Researcher: The target is a DUF1436 domain-containing protein from Hyphomicrobiales: MSRTGILPSRQCADIHRTERFISVEPLSGYSLIAREDDGYVIYLAPDASDAELGRALLDALGRSRFIWPPDEPEFFKAERYMRCYRDWQQDIMSRYGYRTKREAYKSMEWCRAKRSEGRTSIYPHKRDKPEYWTDLPPDRTVVIPETADAAMAGAALRLALDRCE

The starting design is a 72-residue minibinder: MSRKKYNLTSEQMVEVVEELLEELEENLGQAIEIFDEIDEVLESFPGSPGDPHAARLWELYYKAIKIVREEL

Co-folded model of the target and the binder:
């Protein structure tokens, strides 16, 4: 079989929403995916238009790298993953005035987008505990063509965010 | 790992090394298949940052990557 692995190429992004912000960032990797070292994130107001949301989502997906792990093993170090995550936590707390992680996460919604094989799938989640979410049933996933323009992509993303529990 | 007891002629060494090379190639293929299975398992991981097992899963994955890289 090919030494490039069995997963089809894909682009990924994470989206988080609170009462104070929406953040959209690319995720790179392979089976496990994580933030890039450059910390690229698009921040929007919670009432951002569908077009603004869609432009942010498409931009983040366009920056996502599909990395065959043997080519870049250092990308997959746990310390790097945790550092990138901690940096984002500090950024949102500083930017939006959260004094504790608990305050930032208490009503935070999380969606993950994956673009592969001609479609973009946006997965809403159910918040269970601070910093912890679980899957929702597959019929809650929002699927659009990868050719969707900004307005369609943004409307789909908002629908997925509204489906979070 | 263990070798045959008997001394080998150079012609016999060729035959033995050829068989061992085929076995080595097959084992490398099996290691890659096991890595693919790890990817299939991890693909379903939601990725919640507060998951108590997230750091451990990333550590295990990094170890798997190193093993595959050293074998290739």
């Amino acid at each position: 079989m090919s030494r490039t692995g069995i997963l089809p190429s894909r682009q990924c992004a994470d989206i988080h929403r609170t009462e104070r912000f929406i953040s959209v960032e690319p995720l790179s990797g392979y089976s496990l995916i994580a933030r890039e070292d450059d910390g690229y994130v698009i921040y929007l107001a919670p009432d951002a238009s569908d077009a603004e949301l869609g432009r942010a989502l498409l931009d983040a997906l366009g920056r996502s790298r599909f990395i065959w792990p043997p080519d870049e093993p250092e990308f997959f170090k746990a310390e790097r993953y945790m550092r990138c995550y901690r940096d984002w936590q500090q950024d949102i707390m500083s930017r939006y005035g959260y004094r504790t992680k608990r305050e930032a996460y208490k009503s935070m919604e999380w969606c993950r987008a994956k673009r592969s094989e001609g479609r973009t799938s946006i997965y809403p989640h159910k918040r269970d505990k601070p910093e912890y979410w679980t899957d929702l049933p597959p019929d809650r996933t929002v699927v659009i063509p990868e050719t969707a323009d900004a307005a369609m992509a943004g409307a789909a993303l908002r629908l997925a965010l509204d489906r979070c529990e | 790992m263990s070798r045959k007891k008997y001394n080998l002629t150079s012609e016999q060494m060729v035959e033995v090394v050829e068989e061992l090379l085929e076995e080595l190639e097959e084992n490398l293929g099996q290691a890659i298949e096991i890595f693919d299975e790890i990817d299939e398992v991890l693909e379903s991981f939601p990725g919640s940052p507060g998951d108590p097992h997230a750091a451990r899963l990333w550590e295990l994955y990094y170890k798997a990557i190193k093993i595959v890289r050293e074998e290739l």

Where do they meet?

Modeller: The binder's second and third helices lie against target loops around Ile6 and Leu32 and a largely helical stretch from Trp68 to Tyr85. The binder loop joining those helices reaches toward the target's Arg112, Tyr132 and Trp133. All structures and effects on binding described here are computed, not measured.

Researcher: Taking that design as the baseline, what does swapping isoleucine 32 to alanine do?

Modeller: Ile32, in the binder's second helix, rests against target Arg3. The swap is computed to be neutral, so the baseline stays. Alanine has no lasting target contact, which suggests the original one contributes little.

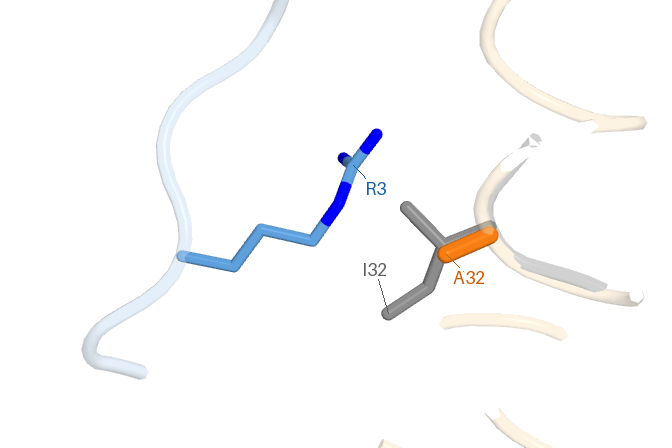
Isoleucine 32 to alanine near target Arg3, with the old side chain gray, the new one orange and target residues blue. Each close-up shows one of several predicted models, with close polar atoms joined by dashes; the description keeps to bonds found in a majority of the models.

Researcher: What about aspartate 36 to phenylalanine with glycine 47 to asparagine?

Modeller: Asp36, in the same helix, lies against target Ile6, while Gly47 in the connecting loop only grazes target Tyr81, Trp110 and Arg112. This mutant is computed to be favorable and becomes the baseline. The phenylalanine covers target Gly5, Ile6 and Trp68, and the asparagine hydrogen-bonds to the target's Tyr81 and Ile33 backbone. Nonpolar burial, loop anchoring or both could be responsible.

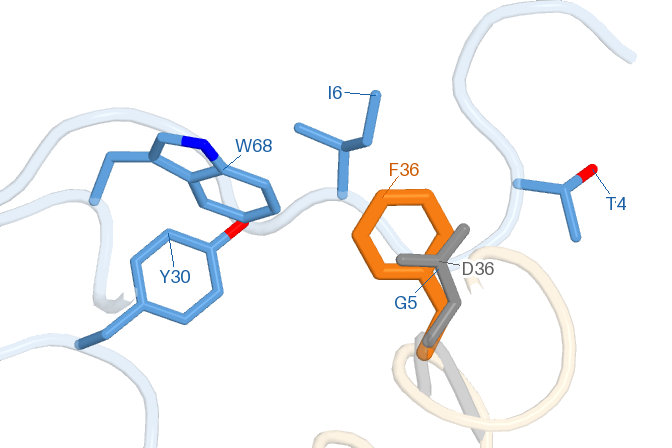
Aspartate 36 to phenylalanine beside target Gly5, Ile6 and Trp68.

Researcher: And aspartate 39 to histidine with tyrosine 61 to histidine?

Modeller: Both hydrogen-bond to target Ser31. From the second helix, Asp39 also touches target Tyr30; from the third, Tyr61 meets target Leu32, Pro69 and Phe76. Together the swaps are computed to be unfavorable. The histidines keep those neighbors, but binder position 61 loses its hydrogen bond, perhaps for lack of reach. Either swap could carry the cost.

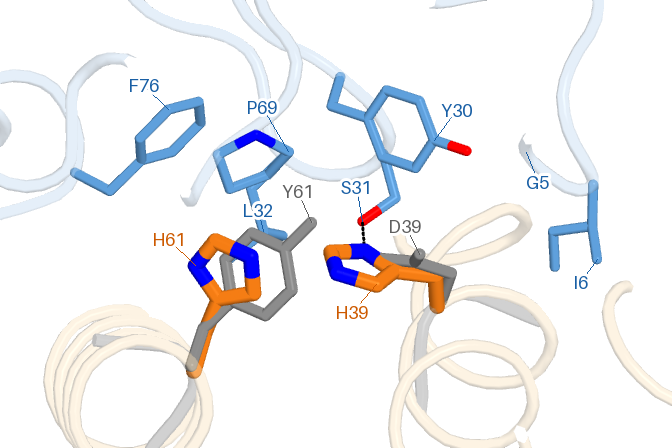
Aspartate 39 to histidine and tyrosine 61 to histidine around target Tyr30, Ser31 and Phe76.

Researcher: How does aspartate 51 to phenylalanine fare?

Modeller: Asp51, in the connecting loop, leans on target Tyr132. The computed effect is unfavorable. The new ring still meets that tyrosine, but binder Asn47 loses its bond to target Tyr81, and packing on target Trp68 thins. The binder may be sitting differently.

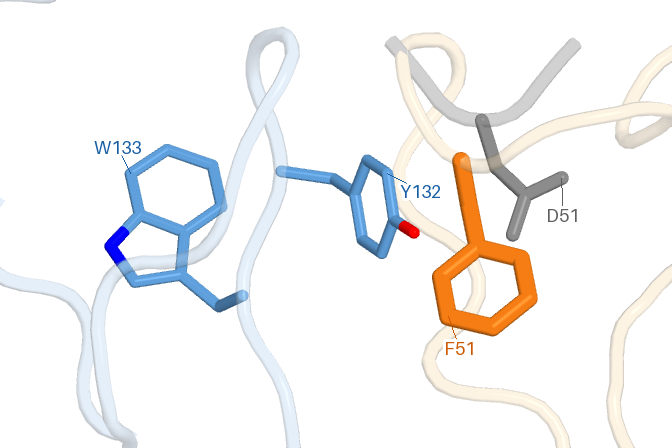
Aspartate 51 to phenylalanine by target Tyr132 and Trp133.

Researcher: What happens with proline 49 to lysine?

Modeller: This loop proline nestles against target Tyr85 and Trp133. The mutant is computed to be strongly unfavorable. Lysine reaches target His16, Tyr85 and Trp88 and forms a salt bridge with target Glu25, but also nears the target's positive Arg35. Repulsion and lost loop rigidity may outweigh the bridge.

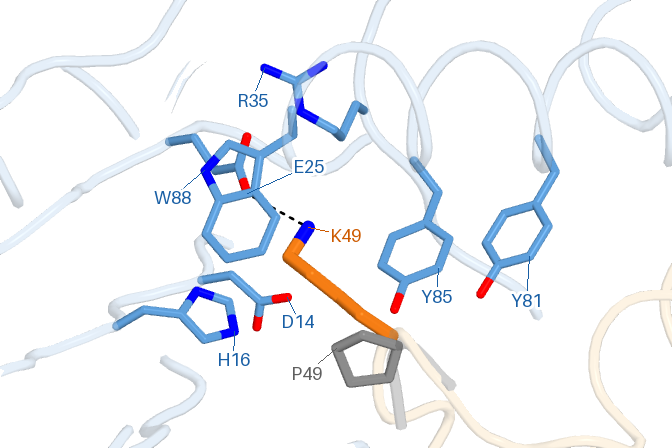
Proline 49 to lysine among target Glu25, Arg35, Tyr85 and Trp88.

Researcher: And proline 49 to glutamine?

Modeller: Replacing the same proline, between target Tyr85 and Trp133, is computed to be unfavorable here too, though less so. Glutamine hydrogen-bonds to target His16 and keeps the tyrosine contact but loses the tryptophan. Since an uncharged residue also suffers, proline's compact, rigid ring probably matters in itself.

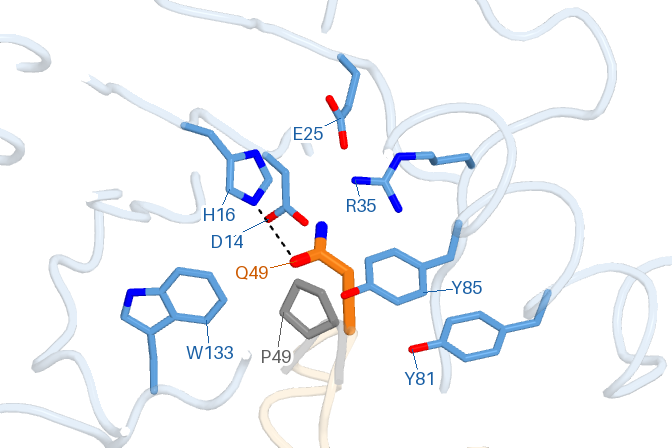
Proline 49 to glutamine near target His16, Tyr85 and Trp133.

Researcher: Next door, what of serine 48 to tryptophan?

Modeller: Binder Ser48 touches target Tyr132 and bonds to the backbone of target Trp133. The swap is computed to make no real difference and is not kept. Tryptophan contacts both aromatics and bonds to the target's Glu131 backbone, but binder Gly50 loses its own bond there. Gains and losses seem to cancel.

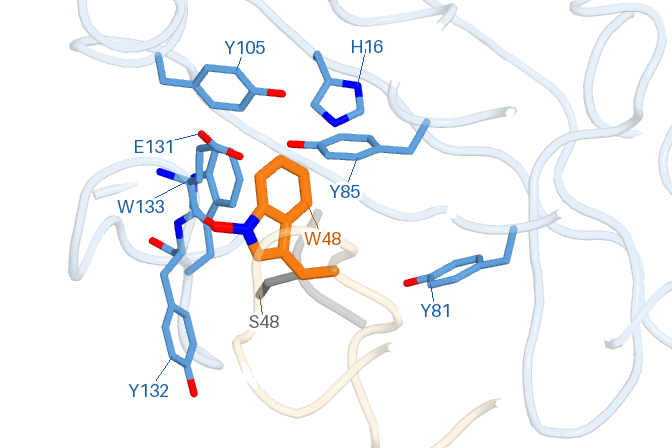
Serine 48 to tryptophan alongside target Glu131, Tyr132 and Trp133.

Researcher: What about phenylalanine 36 to aspartate with asparagine 47 to aspartate?

Modeller: The phenylalanine covers target Gly5, Ile6 and Trp68, and the asparagine bonds to target Ile33 and Tyr81. The pair is computed to be strongly unfavorable, leaving no reliable placement for the binder. Position 36 merely returns to its starting residue, which casts suspicion on binder Asp47: it adds charge and cannot donate a side-chain hydrogen bond as asparagine can.

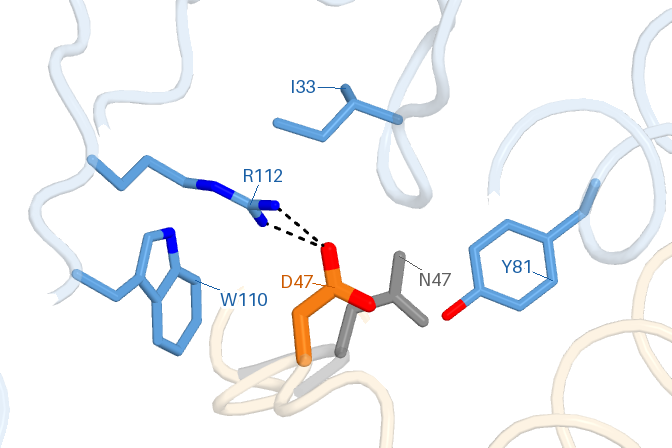
Asparagine 47 to aspartate with target Ile33, Tyr81, Trp110 and Arg112.

Researcher: How about glutamate 43 to methionine?

Modeller: Glu43, in the binder's second helix, touches target Leu7 and forms salt bridges with target Arg10 and Lys114. The computed result is neutral, and the baseline stands. Methionine keeps only the leucine contact, so the bridges may add little, as is common when water competes for charges.

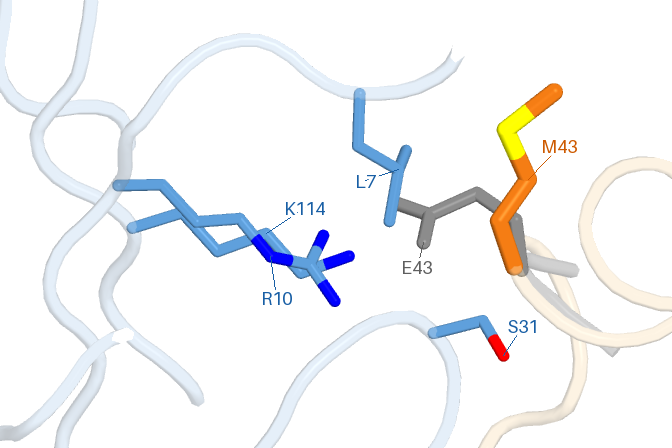
Glutamate 43 to methionine near target Leu7, Arg10 and Lys114.

Researcher: And alanine 54 to serine?

Modeller: Ala54, in the binder's third helix, just brushes target Tyr81. This swap is computed to be strongly favorable and joins the baseline. Serine sits more fully against that tyrosine. Its small hydroxyl may suit the tyrosine's own, although the contact alone hardly explains so large a gain.

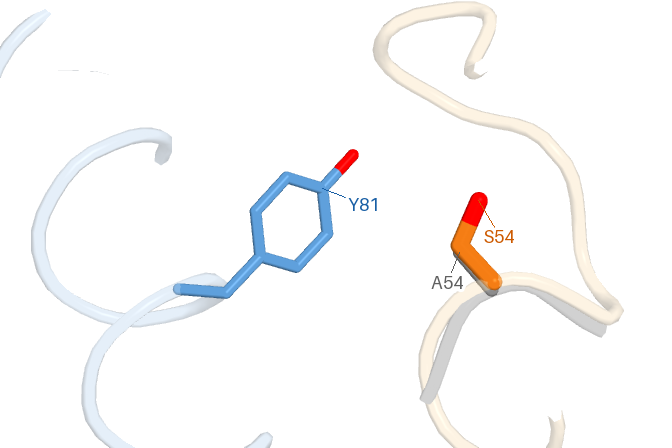
Alanine 54 to serine beside target Tyr81.

Researcher: What does tryptophan 58 to leucine do?

Modeller: One turn along, binder Trp58 sits among target Leu32, Ile33, Ala34, Phe76, Ala78 and Tyr81. Leucine is computed to be strongly unfavorable, and no dependable bound arrangement emerges. It is probably too small to span this broad nonpolar patch.

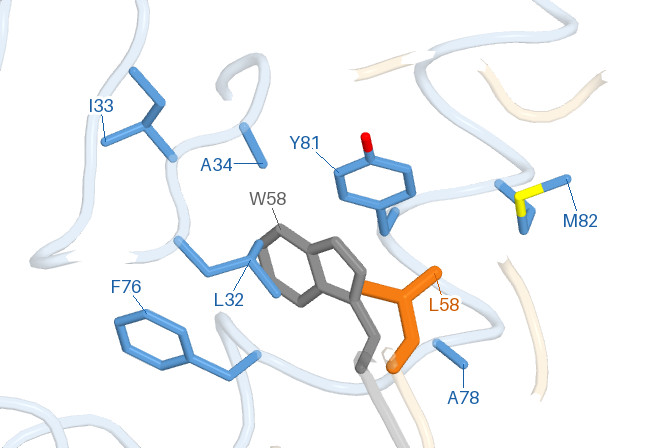
Tryptophan 58 to leucine amid target Leu32, Phe76 and Tyr81.

Researcher: What about serine 54 to valine with alanine 55 to arginine?

Modeller: The serine contacts target Tyr81, and the neighboring alanine skims target Ala78 and Met82. This mutant is computed to be strongly unfavorable. Valine still meets the tyrosine, while arginine scarcely engages target Ala78, Glu79 and Met82. The missing hydroxyl or extra bulk could be at fault, but the swaps cannot be separated.

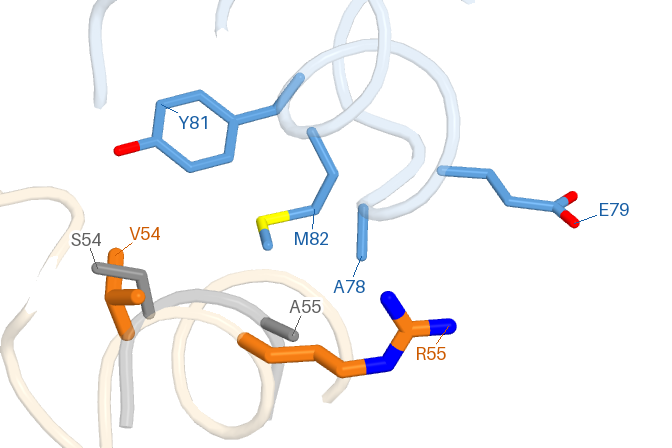
Serine 54 to valine and alanine 55 to arginine facing target Ala78, Glu79, Tyr81 and Met82.

Researcher: And lysine 4 to arginine?

Modeller: Lys4 lies in a loop near the binder's amino terminus, with no persistent target contact. The swap is computed to be favorable and enters the baseline. Arginine has no such contact either, so the interface does not explain the gain.

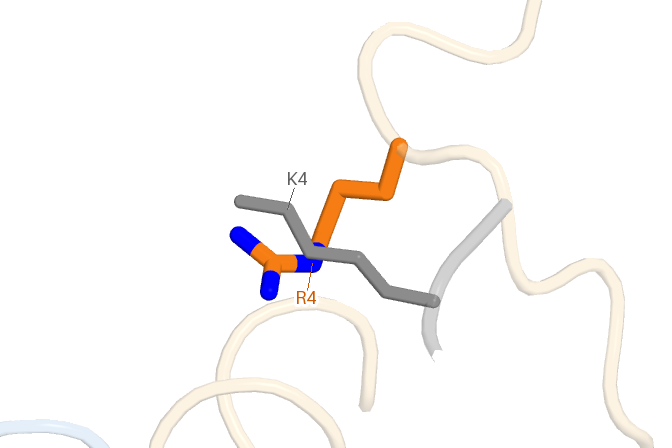
Lysine 4 to arginine, with the old binder laid onto the new pose and no target residue close enough to draw.

Researcher: How does tryptophan 58 to phenylalanine fare?

Modeller: The tryptophan still bridges the target's Leu32 to Ala34 loop and its Phe76, Ala78 and Tyr81. The computed effect is strongly unfavorable. Phenylalanine keeps most of those neighbors but loses target Ile33, and binder Phe36 slips off target Trp68. Together with the leucine result, this suggests the site needs tryptophan's full double ring.

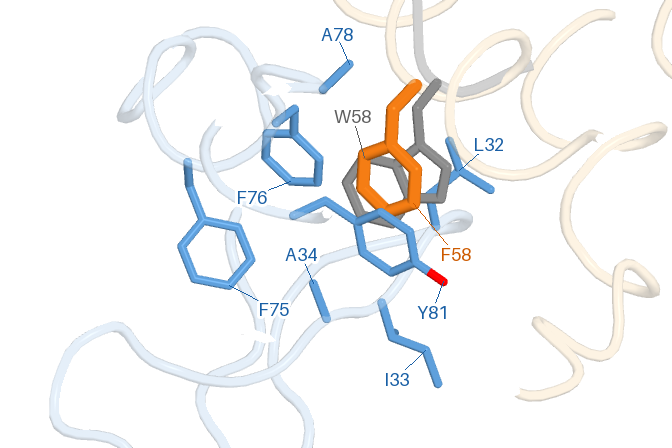
Tryptophan 58 to phenylalanine among target Leu32, Ile33, Phe76 and Tyr81.

Researcher: What of leucine 28 to proline?

Modeller: Leu28 sits in the loop before the binder's second helix, without a steady target partner. Proline is computed to be neutral and is not adopted. It also stays off the target, and the loop presumably tolerates its restricted backbone.

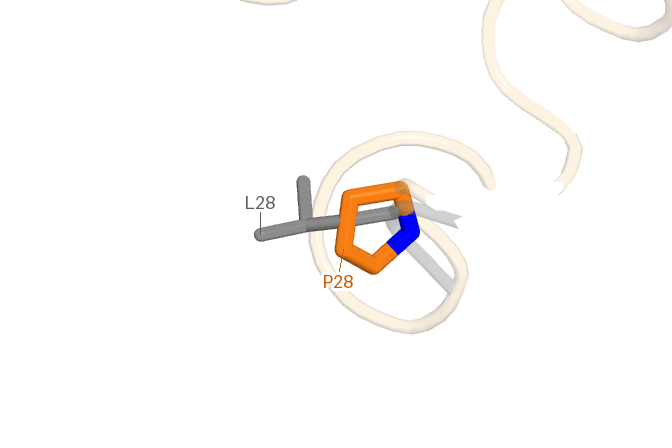
Leucine 28 to proline, with no target residue near enough to show.

Researcher: And tyrosine 6 to phenylalanine with alanine 55 to proline?

Modeller: Binder Tyr6, in a loop, has no regular target contact, and binder Ala55 only grazes target Ala78. The pair is computed to change little, so the baseline holds. Phenylalanine stays out of the interface, while proline meets target Met82 with no evident net benefit.

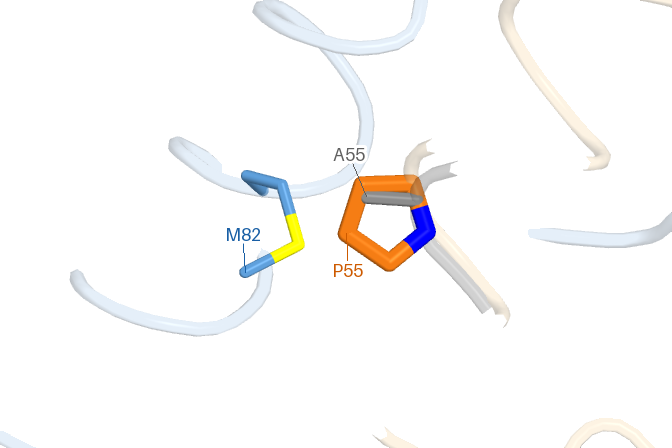
Alanine 55 to proline next to target Met82.

Researcher: What happens with aspartate 39 to asparagine?

Modeller: Binder Asp39 now touches target Ile6, Tyr30 and Ser31, hydrogen-bonding to the serine. This mutant is computed to be on a par with the baseline, which stays. Asparagine loses the isoleucine contact but keeps the bond, suggesting that the negative charge is dispensable.

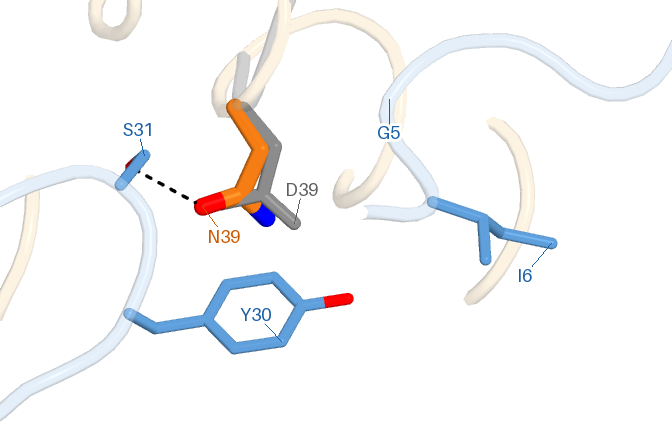
Aspartate 39 to asparagine by target Ile6, Tyr30 and Ser31.

Researcher: How about proline 46 to glutamate with serine 48 to asparagine?

Modeller: In the connecting loop, the proline's backbone bonds to target Arg112, and the serine now bonds to the target's Glu131 backbone. The computed outcome is neutral, and neither swap is kept. Glutamate forms salt bridges with target Arg112 and Lys114, and asparagine rests on target Trp110. These may simply offset the lost hydrogen bonds.

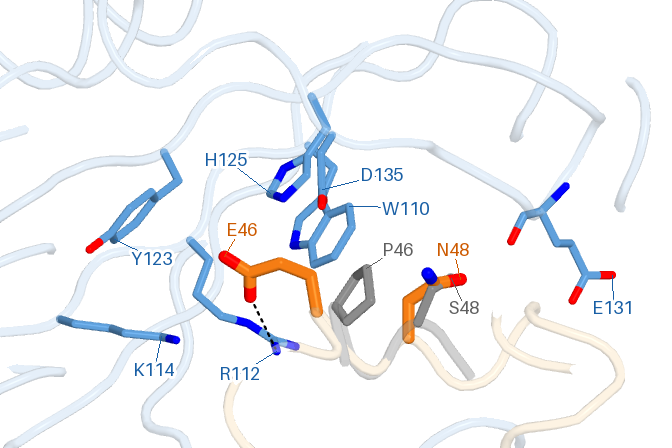
Proline 46 to glutamate and serine 48 to asparagine near target Trp110, Arg112, Lys114 and Glu131.

Researcher: And aspartate 39 to phenylalanine?

Modeller: The aspartate lies against target Ile6 and Tyr30 and bonds to target Ser31. Phenylalanine is computed to be strongly unfavorable. Its ring meets target Tyr30, Trp68 and Pro69 but leaves the serine, and binder Tyr61 loses contact with target Pro69. It probably both forfeits a useful hydrogen bond and crowds its neighbor.

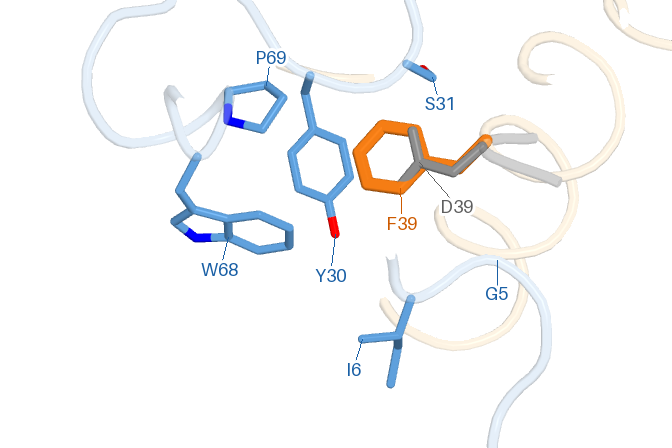
Aspartate 39 to phenylalanine among target Tyr30, Ser31, Trp68 and Pro69.

Researcher: Which design comes out best overall?

Modeller: It carries lysine 4 to arginine, aspartate 36 to phenylalanine, glycine 47 to asparagine and alanine 54 to serine. It is computed to be far more favorable than the start, with a confidently predicted interface: MSRRKYNLTSEQMVEVVEELLEELEENLGQAIEIFFEIDEVLESFPNSPGDPHSARLWELYYKAIKIVREEL

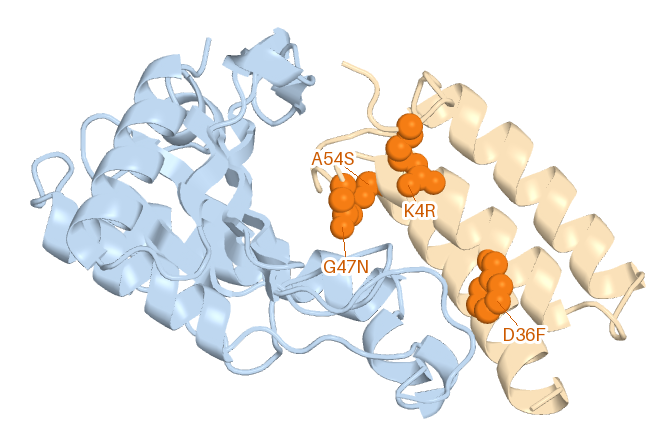
The whole final complex, with the target pale blue, the binder pale orange and side chains that differ from the start as orange spheres.

Researcher: So what does this target want from a binder?

Modeller: The predictions favor tryptophan at binder position 58, spanning the patch around target Leu32 and Phe76, with binder Tyr61, Tyr62 and Ile65 packed alongside. They favor small polar residues nearby: serine at binder position 54, which hydrogen-bonds to target Tyr81 in the final model, and aspartate or asparagine at 39 for target Ser31. Proline is preferred at binder position 49, and binder Phe36 and Asn47 are supported as a pair. Binder Arg4 is favored without a clear structural reason.

They argue against shrinking binder Trp58, putting phenylalanine at 39 or 51, or placing long polar chains at 49. The paired histidines at 39 and 61, aspartates at 36 and 47, and valine and arginine at 54 and 55 are also disfavored. Close fit and well-placed hydrogen bonds appear to matter more to predicted binding than extra salt bridges.